The target is a bacterial four-helix bundle protein, and the binder is an antibody Fv.

Target sequence: MNDELKTNQHSALSTQSSAKPQVSAELKITDRSFSFSVRVVKLCQFLENKDRVSKTLANQLLRSGTSIGANIEEAQAGQSKADFIAKMSIARKEARETHYWLRLLKESEIVSEAQLSEVINEADEIIRILTAIVKTSQTRNSNAR

Starting Fv: VH: EVQLVQSGAEVKKPGASVKVSCKASGYTFTNRIIYWVRQAPGQGLEWIGEIETDGEYSNFNEKFKSRATLTVDTSTSTAYLELSSLRSEDTAVYYCARGLRLGYWGQGTLVTVSS VL: DIQMTQSPSSLSASVGDRVTITCKASQNIGDSLAWFQQKPGKAPKGLIRSASTLFSGVPSRFSGSGSGTDFTLTISSLQPEDFATYYCQQAFSYPLTFGQGTKVEIK

Predicted starting complex, target first:
């Protein structure tokens, strides 16, 4: 019991897997989305010292990019499956918007493709993961009838 | 239309430095990335590095990082590549390029390094 | 570093031929691949970006396909002005790297 609590800070999310089939994906997505948010913050800091267009896009990117992880964190604290699905759906919407801003930066040559390719791929991966989580959670709701 | 005009051919001795210029015209110079690529005689293309036209960011192929300097003069819309401690294997045509994925190229600058 | 391997290294073809050149990346680069054409004594010219998007002014006989590690440049009906050396280039990560080139010669 007490040893579970000491290791639970790192493995608490993994012990939730028996109650929710996506706990392993959620643990990965929680860590990945936080790291992604850090990458977004650094990219926005880089952009803020450029021209007005770059700064304006940075503000949009910062809001959407950091909202992904924030909604995923709130989903972990949720008390119902419906609340979980709602928060994860919001996170997915923010991930799609973030992916759009990143592609816009690349196509406008405000940032080189090689600086952006990894963060764009990670945004795409986050979208795929969140899509699977939402779909699986919705399917389990349906099947409970 | 975008044009990139490079400085003329150069002959250098080993150990010297060379500075190649690349003047852009036709579009706003700022918020663009200038790429530098070289091609040794009869060989393929090799990326040297890149610099943003505001001069705030540059990145280099590690092979050149200790010897290459990239700079930009925004008042003249000109980018510069300086390569020091030249060796005979640095003999190549040096290109600047800009635009998405190296879409627009300068005419090239032949640098010959020989004793 | 991401290595880009082109094949063949050279080929001989006649006007009107369909020509296919392949490029393999040493790791997944998504669609971050460009193709260039270079004639002797000239700077390279962009043909394709993002694996399949033609640069402005490039004839429609050129096409690109692929994603991940395997990419193809196709010239559907070779023209006299298409005899050149072709390079692929990955833009996924630093350092940016090129294939070794494929020389297309007149048969």
């Amino acid at each position: 019991m007490n040893d579970e609590l000491k290791t639970n800070q790192h493995s608490a999310l993994s012990t939730q897997s028996s109650a929710k089939p996506q706990v392993s994906a959620e643990l990965k997505i929680t860590d990945r989305s936080f790291s992604f948010s850090v990458r977004v913050v650094k990219l926005c800091q880089f952009l803020e010292n450029k021209d007005r267009v770059s700064k304006t896009l940075a503000n949009q990117l910062l809001r959407s990019g950091t909202s992904i992880g924030a909604n995923i964190e709130e989903a972990q604290a949720g008390q119902s499956k419906a609340d979980f699905i709602a928060k994860m759906s919001i996170a997915r919407k923010e991930a799609r918007e973030t992916h759009y801003w990143l592609r816009l930066l690349k196509e406008s040559e405000i940032v080189s493709e090689a600086q952006l390719s990894e963060v764009i791929n990670e945004a795409d991966e986050i979208i795929r993961i969140l899509t699977a989580i939402v779909k699986t959670s919705q399917t389990r709701n349906s099947n409970a009838r | 239309e975008v044009q990139l005009v490079q400085s003329g051919a150069e002959v250098k001795k080993p150990g010297a430095s060379v500075k190649v210029s690349c003047k852009a015209s036709g579009y706003t110079f700022t918020n663009r990335i200038i790429y530098w690529v070289r091609q040794a005689p009869g060989q393929g293309l090799e990326w040297i590095g890149e610099i943003e036209t505001d001069g705030e960011y540059s990145n280099f192929n590690e092979k050149f990082k200790s010897r290459a300097t990239l700079t930009v003069d925004t008042s003249t819309s000109t980018a510069y590549l300086e390569l020091s401690s030249l060796r005979s294997e640095d003999t190549a045509v040096y290109y600047c390029a800009r635009g998405l994925r190296l879409g627009y190229w300068g005419q090239g600058t032949l640098v010959t390094v020989s004793s | 570093d991401i290595q880009m391997t082109q094949s063949p290294s050279s080929l001989s073809a006649s006007v009107g031929d369909r020509v296919t050149i392949t490029c393999k990346a040493s790791q997944n680069i998504g669609d971050s691949l460009a193709w260039f054409q270079q004639k002797p004594g000239k700077a390279p010219k962009g043909l394709i970006r993002s694996a399949s998007t033609l640069f402005s002014g490039v004839p429609s006989r050129f096409s690109g396909s692929g994603s991940g590690t395997d990419f193809t440049l196709t010239i559907s009906s070779l023209q006299p002005e298409d005899f050149a050396t072709y390079y692929c280039q990955q833009a996924f990560s630093y350092p940016l790297t090129f294939g070794q080139g494929t020389k297309v010669e007149i048969k």

The site combines Phe46 to Asp51 with a glutamate-rich stretch of helix and loop from Lys106 to Asn121. Heavy- and light-chain residues carry H: and L:, target residues have no prefix, and numbering is sequential along each chain. Nothing here has been assayed: structures and binding effects are all predictions. Each design modifies, and is compared with, the best so far, called the reference.

## Design 1: H:54, L:92, L:96

The H:p.Asp54Gln/L:p.Phe92Lys/L:p.Leu96Phe change seems to hurt predicted binding badly. In the reference, H:Asp54 pairs with Lys50, L:Phe92 lies against Ser117, Glu118 and Asn121, and L:Leu96 grazes Ala114. The variant cannot be placed reliably, and no single substitution can be blamed.

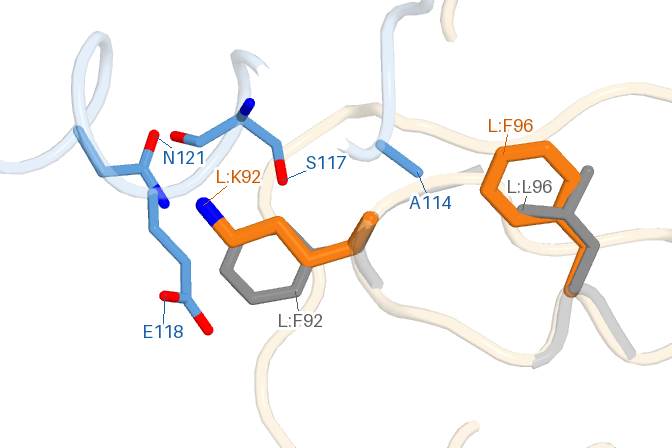
L:p.Phe92Lys/L:p.Leu96Phe near Ala114 and Glu118, with old side chains gray, new ones orange and target residues blue. Dashes in these pictures mark polar contacts in a single prediction; some don't hold up in repeat predictions, and the text doesn't count them.

## Design 2: L:92

For L:p.Phe92Gln, the computed verdict is strongly destabilizing for binding. No dependable pose emerges, suggesting that the starting interface relies on the ring's packing along Ser117, Glu118 and Asn121.

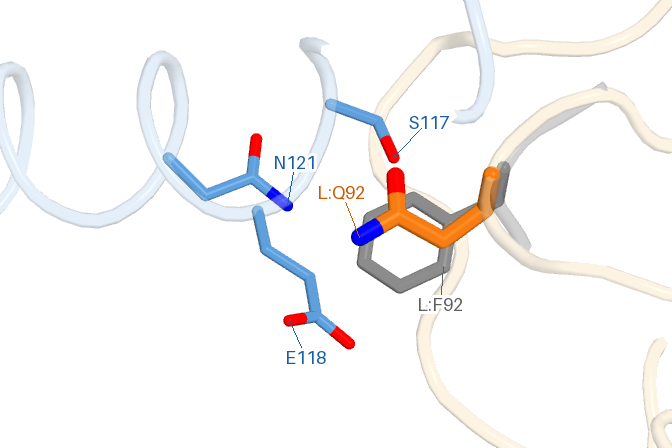
L:p.Phe92Gln beside Ser117, Glu118 and Asn121.

## Design 3: H:52

With H:p.Glu52Tyr, predicted binding goes up sharply. The glutamate's salt bridge to Lys50 gives way to a ring that rests on Phe46 and Val111 and hydrogen-bonds to Gln115 and the Ser112 backbone. Tyrosine probably suits this patch by covering nonpolar surface while satisfying its polar rim. The pose shifts, and H:Arg101 gains a salt bridge to Glu107. This becomes the reference.

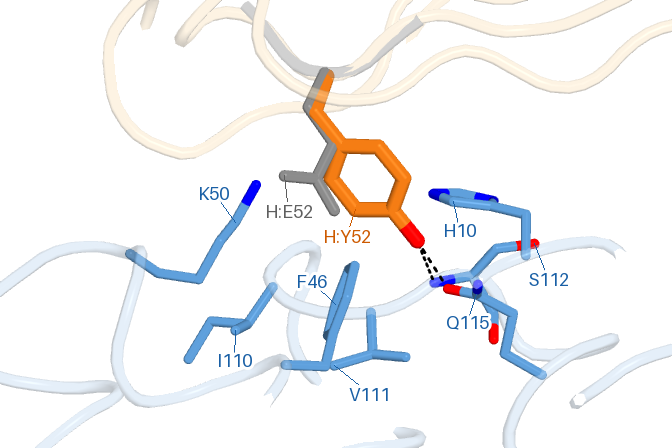
H:p.Glu52Tyr among Phe46, Lys50, Val111, Ser112 and Gln115.

## Design 4: H:55, L:93

The H:p.Gly55Thr/L:p.Ser93Tyr change seems to help modelled binding. H:Thr55 meets Asn49 and Lys50 where glycine had no steady partner, and L:Tyr93 leans on Glu118 where serine only brushed Ala114. The pose moves again, adding a hydrogen bond from H:Asn59 to Gln115 but losing a salt bridge from L:Asp31 to Lys106. Either larger side chain could contribute, and both enter the reference.

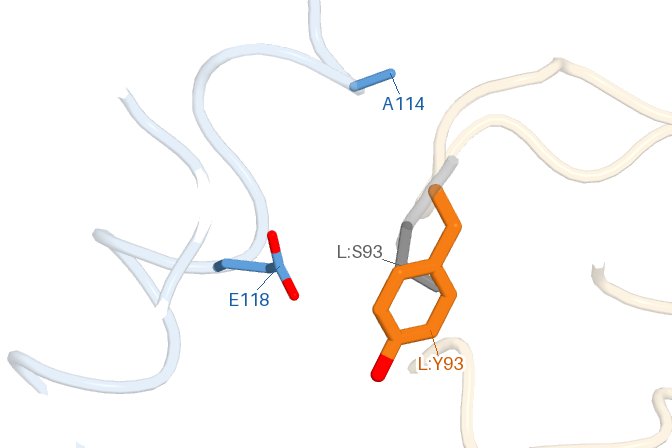
L:p.Ser93Tyr beside Ala114 and Glu118.

## Design 5: H:99, L:92, L:94

H:p.Gly99Asp/L:p.Phe92Val/L:p.Tyr94Arg is predicted to be strongly destabilizing for binding, and yields no trustworthy pose. It removes two rings, including L:Tyr94, which hydrogen-bonds to Ser112 and covers Ala114 and Gln115. It also puts an acid where glycine skims Glu109, possibly causing repulsion.

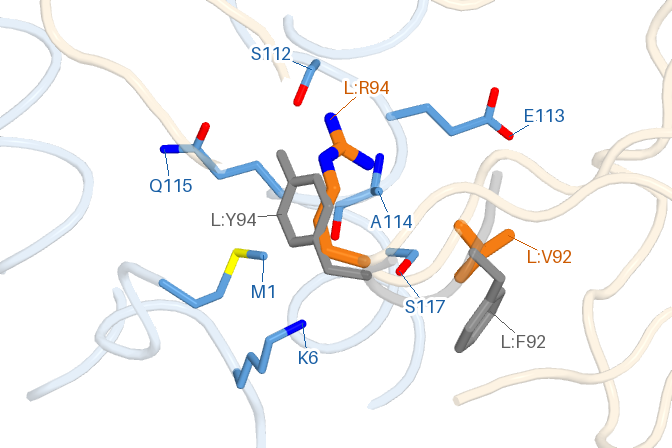
L:p.Phe92Val/L:p.Tyr94Arg near Ser112, Ala114, Gln115 and Ser117.

## Design 6: L:92 again

With L:p.Phe92Gln on the current reference, predicted binding stays about put. Glutamine keeps the packing and backbone hydrogen bond to Ser117 but leaves Asn121, which L:Tyr93 picks up while releasing Glu118. The same substitution is very costly in design 2, so the contacts acquired since probably cushion it. The reference keeps phenylalanine.

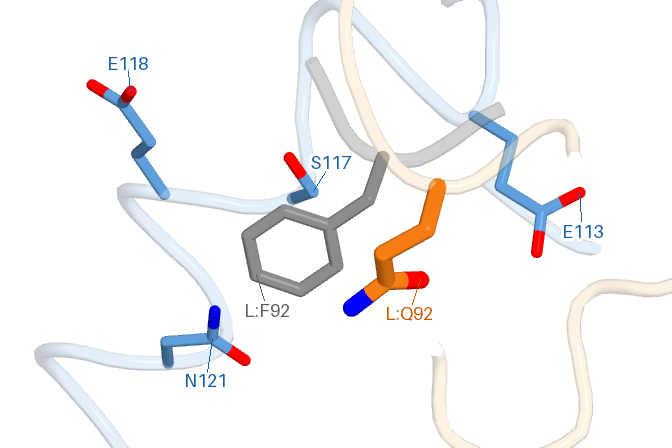
L:p.Phe92Gln with Glu113, Ser117, Glu118 and Asn121.

## Design 7: H:50

The H:p.Glu50Tyr change seems to hurt severely in the prediction. H:Glu50 hydrogen-bonds to Ser112, and a bulky ring may be unable to fit in its place, though without a reliable pose that remains an inference.

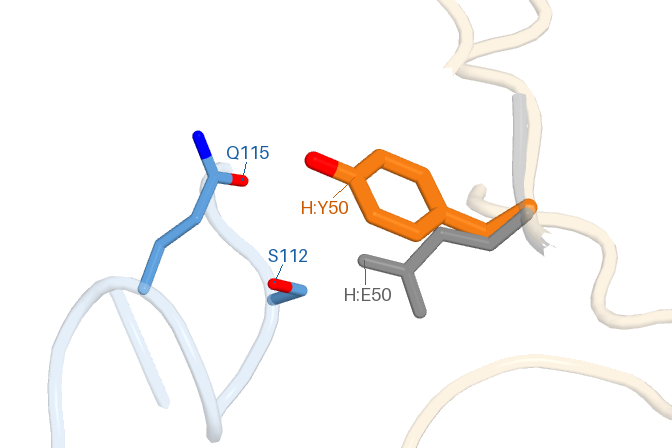
H:p.Glu50Tyr beside Ser112 and Gln115.

## Design 8: H:52, L:92

For H:p.Tyr52Asn/L:p.Phe92Leu, the computed verdict is heavily destabilizing, with no settled binding mode. Asparagine is probably too small to span Phe46, Val111 and Gln115 as tyrosine does. Since L:92 tolerates glutamine in this background, H:52 is the likelier cause, but leucine is not tested alone.

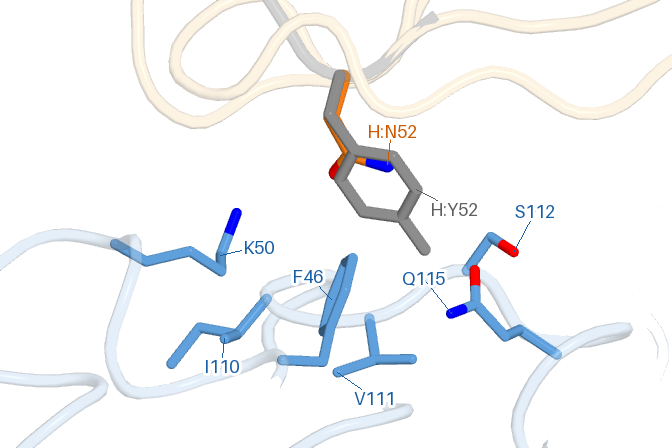
H:p.Tyr52Asn among Phe46, Val111, Ser112 and Gln115.

## Design 9: H:33, H:50, H:100

With H:p.Ile33Val/H:p.Glu50Gln/H:p.Leu100Asn, predicted binding goes down steeply. In the reference, H:Ile33 and H:Leu100 press against Glu109, while H:Ile33 and H:Glu50 engage Ser112. Trimming nonpolar surface and removing a charge may loosen the hold on this loop, but the variant's placement is too uncertain to tell.

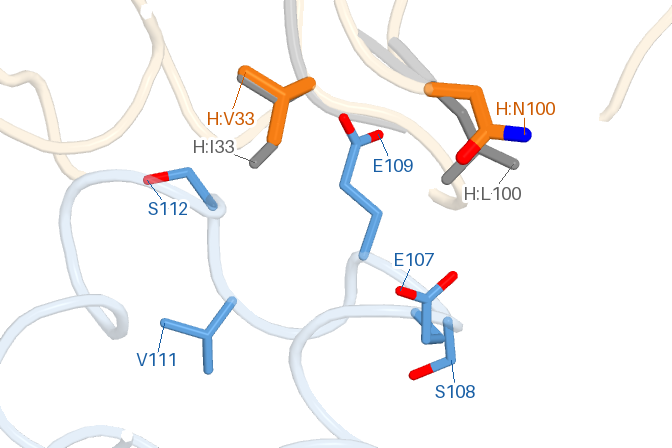
H:p.Ile33Val/H:p.Leu100Asn near Glu109, Val111 and Ser112.

## Design 10: H:33, H:50

The H:p.Ile33Asp/H:p.Glu50Asn change seems to hurt computed binding greatly, leaving no credible pose. Aspartate brings negative charge to where isoleucine touches Glu109, and the shorter asparagine may fail to reach Ser112. Either could explain the loss.

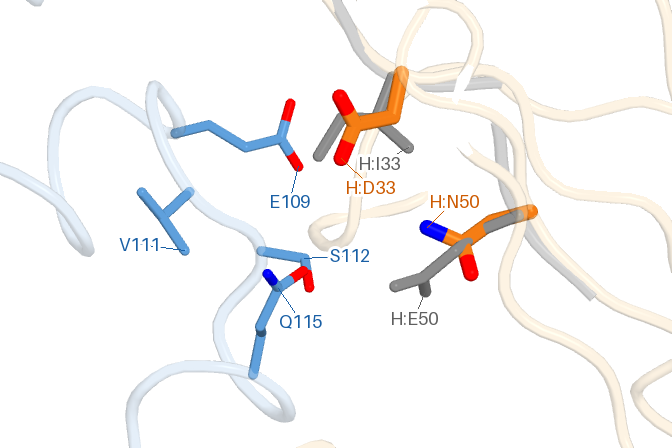
H:p.Ile33Asp/H:p.Glu50Asn near Glu109, Ser112 and Gln115.

## Design 11: H:52, H:59

H:p.Tyr52Phe/H:p.Asn59Asp is predicted to be strongly destabilizing for binding. Phenylalanine still contacts Phe46, Val111 and Gln115, but the tyrosine's hydrogen bonds to Ser112 and Gln115 vanish, as does the bond from H:59 to Gln115. A new salt bridge from H:Arg98 to Glu109 does not compensate. The hydrogen bonds appear to matter, although the two substitutions cannot be separated.

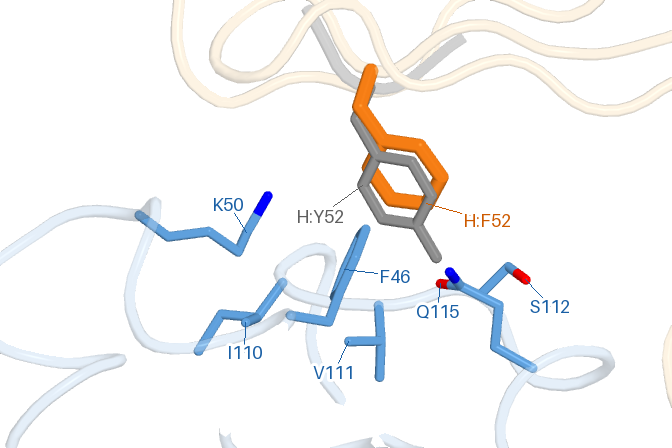
H:p.Tyr52Phe among Phe46, Val111, Ser112 and Gln115.

## Design 12: H:100, L:32, L:91

With H:p.Leu100Val/L:p.Ser32Tyr/L:p.Ala91Ser, predicted binding goes up. L:Tyr32 trades serine's hydrogen bond to Glu113 for packing across Lys106, Glu113 and Ser117. L:Ser91 keeps alanine's contact with Glu113 and supplies a replacement hydrogen bond, while H:Val100 largely withdraws from Glu109. Two like-charge approaches also disappear, H:Arg101 to Lys106 and L:Asp31 to Glu113. Broader packing and less repulsion plausibly both help, and all three substitutions join the reference.

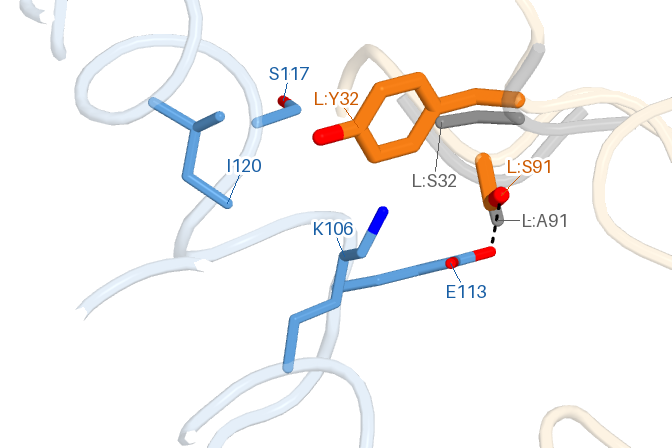
L:p.Ser32Tyr/L:p.Ala91Ser beside Lys106, Glu113 and Ser117.

## Design 13: H:57

The H:p.Tyr57Arg change seems to hurt modelled binding badly. Arginine touches Phe46 as tyrosine did, but the pose shifts and L:Tyr94 loses its hydrogen bond to the Gln115 backbone. Phe46 may prefer an aromatic partner, though the contacts hardly explain so large a loss.

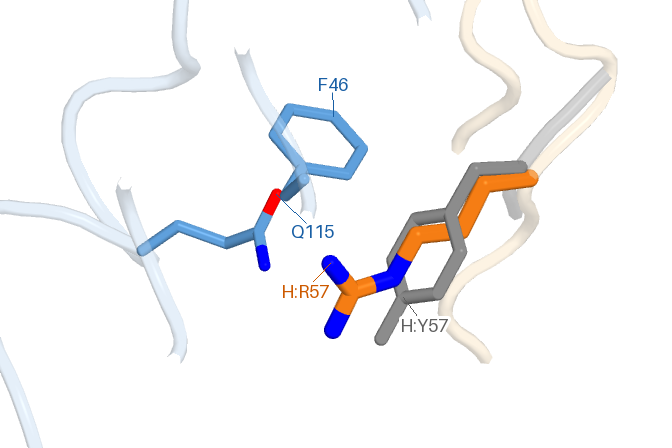
H:p.Tyr57Arg beside Phe46 and Gln115.

## Design 14: H:33, L:92

For H:p.Ile33Ala/L:p.Phe92Tyr, the computed verdict is strongly destabilizing for binding. Alanine loses isoleucine's contact with Ser112, and H:Asn59 lets go of Gln115. L:Tyr92 retains the contacts with Ser117 and Glu118, so suspicion falls mainly on the missing bulk at H:33.

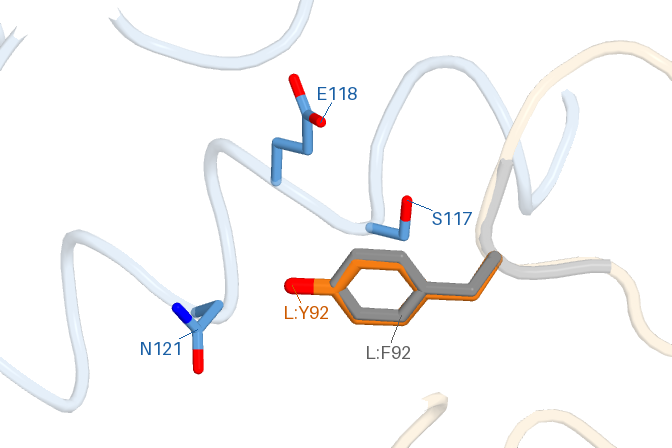
L:p.Phe92Tyr beside Ser117, Glu118 and Asn121.

## Design 15: H:56, L:92, L:93

With H:p.Glu56Ser/L:p.Phe92Tyr/L:p.Tyr93Ser, predicted binding stays roughly level. Neither residue at H:56 steadily engages the target. Both light-chain positions give up packing on Glu118, perhaps offset by a hydrogen bond from L:Tyr92 to Asn121. L:Tyr94 loses the same bond as in design 13, suggesting that it is dispensable. The reference is unchanged.

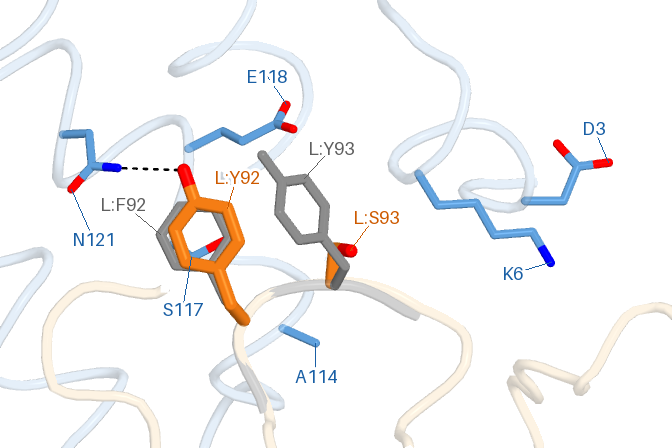
L:p.Phe92Tyr/L:p.Tyr93Ser near Ala114, Ser117, Glu118 and Asn121.

## Design 16: H:55

The H:p.Thr55Pro change seems to hurt predicted binding. Proline keeps threonine's contact with Asn49 and adds Lys50, but neighbouring H:Asp54 exchanges its salt bridge and packing with Lys50 for a backbone hydrogen bond. Proline's constrained backbone may reshape the loop at that charge pair's expense.

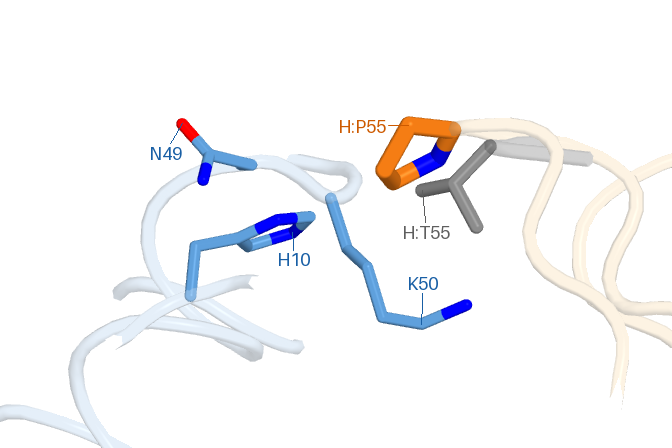
H:p.Thr55Pro beside Asn49 and Lys50.

## The resulting antibody

Design 12 is the best overall, with a confidently modelled interface and far better predicted binding than the start. It carries H:p.Glu52Tyr/H:p.Gly55Thr/H:p.Leu100Val and L:p.Ser32Tyr/L:p.Ala91Ser/L:p.Ser93Tyr.

Final Fv: VH: EVQLVQSGAEVKKPGASVKVSCKASGYTFTNRIIYWVRQAPGQGLEWIGEIYTDTEYSNFNEKFKSRATLTVDTSTSTAYLELSSLRSEDTAVYYCARGVRLGYWGQGTLVTVSS VL: DIQMTQSPSSLSASVGDRVTITCKASQNIGDYLAWFQQKPGKAPKGLIRSASTLFSGVPSRFSGSGSGTDFTLTISSLQPEDFATYYCQQSFYYPLTFGQGTKVEIK

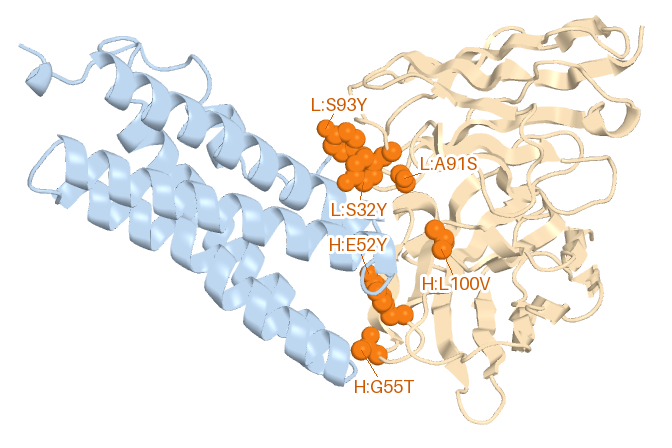
The final complex, with the target pale blue, the binder pale orange and side chains that differ from the start as orange spheres.

## What this target wants

The predictions favor aromatic packing combined with hydrogen bonds around Ser112 and Gln115. The clearest case is H:Tyr52, the only gain traced to a single substitution. Around it they favor glutamate at H:50, an aromatic at H:57 against Phe46, and probably a bulky aliphatic at H:33 and a neutral amide at H:59.

On evidence from grouped substitutions, they also favor H:Thr55 against Asn49, L:Tyr32 and L:Ser91 around Glu113, and L:Tyr94 over Ala114 and Gln115. A ring at L:92 or L:93 appears useful along Ser117 to Asn121. Complementary charges complete the modelled interface: H:Asp54 faces Lys50, H:Arg101 faces Glu107 and Glu113, and L:Arg49 faces Glu107.

The predictions argue against tyrosine at H:50, arginine at H:57 and proline at H:55. Less directly, they disfavor shrinking H:33, removing the H:Tyr52 hydroxyl, and placing acids beside Glu109.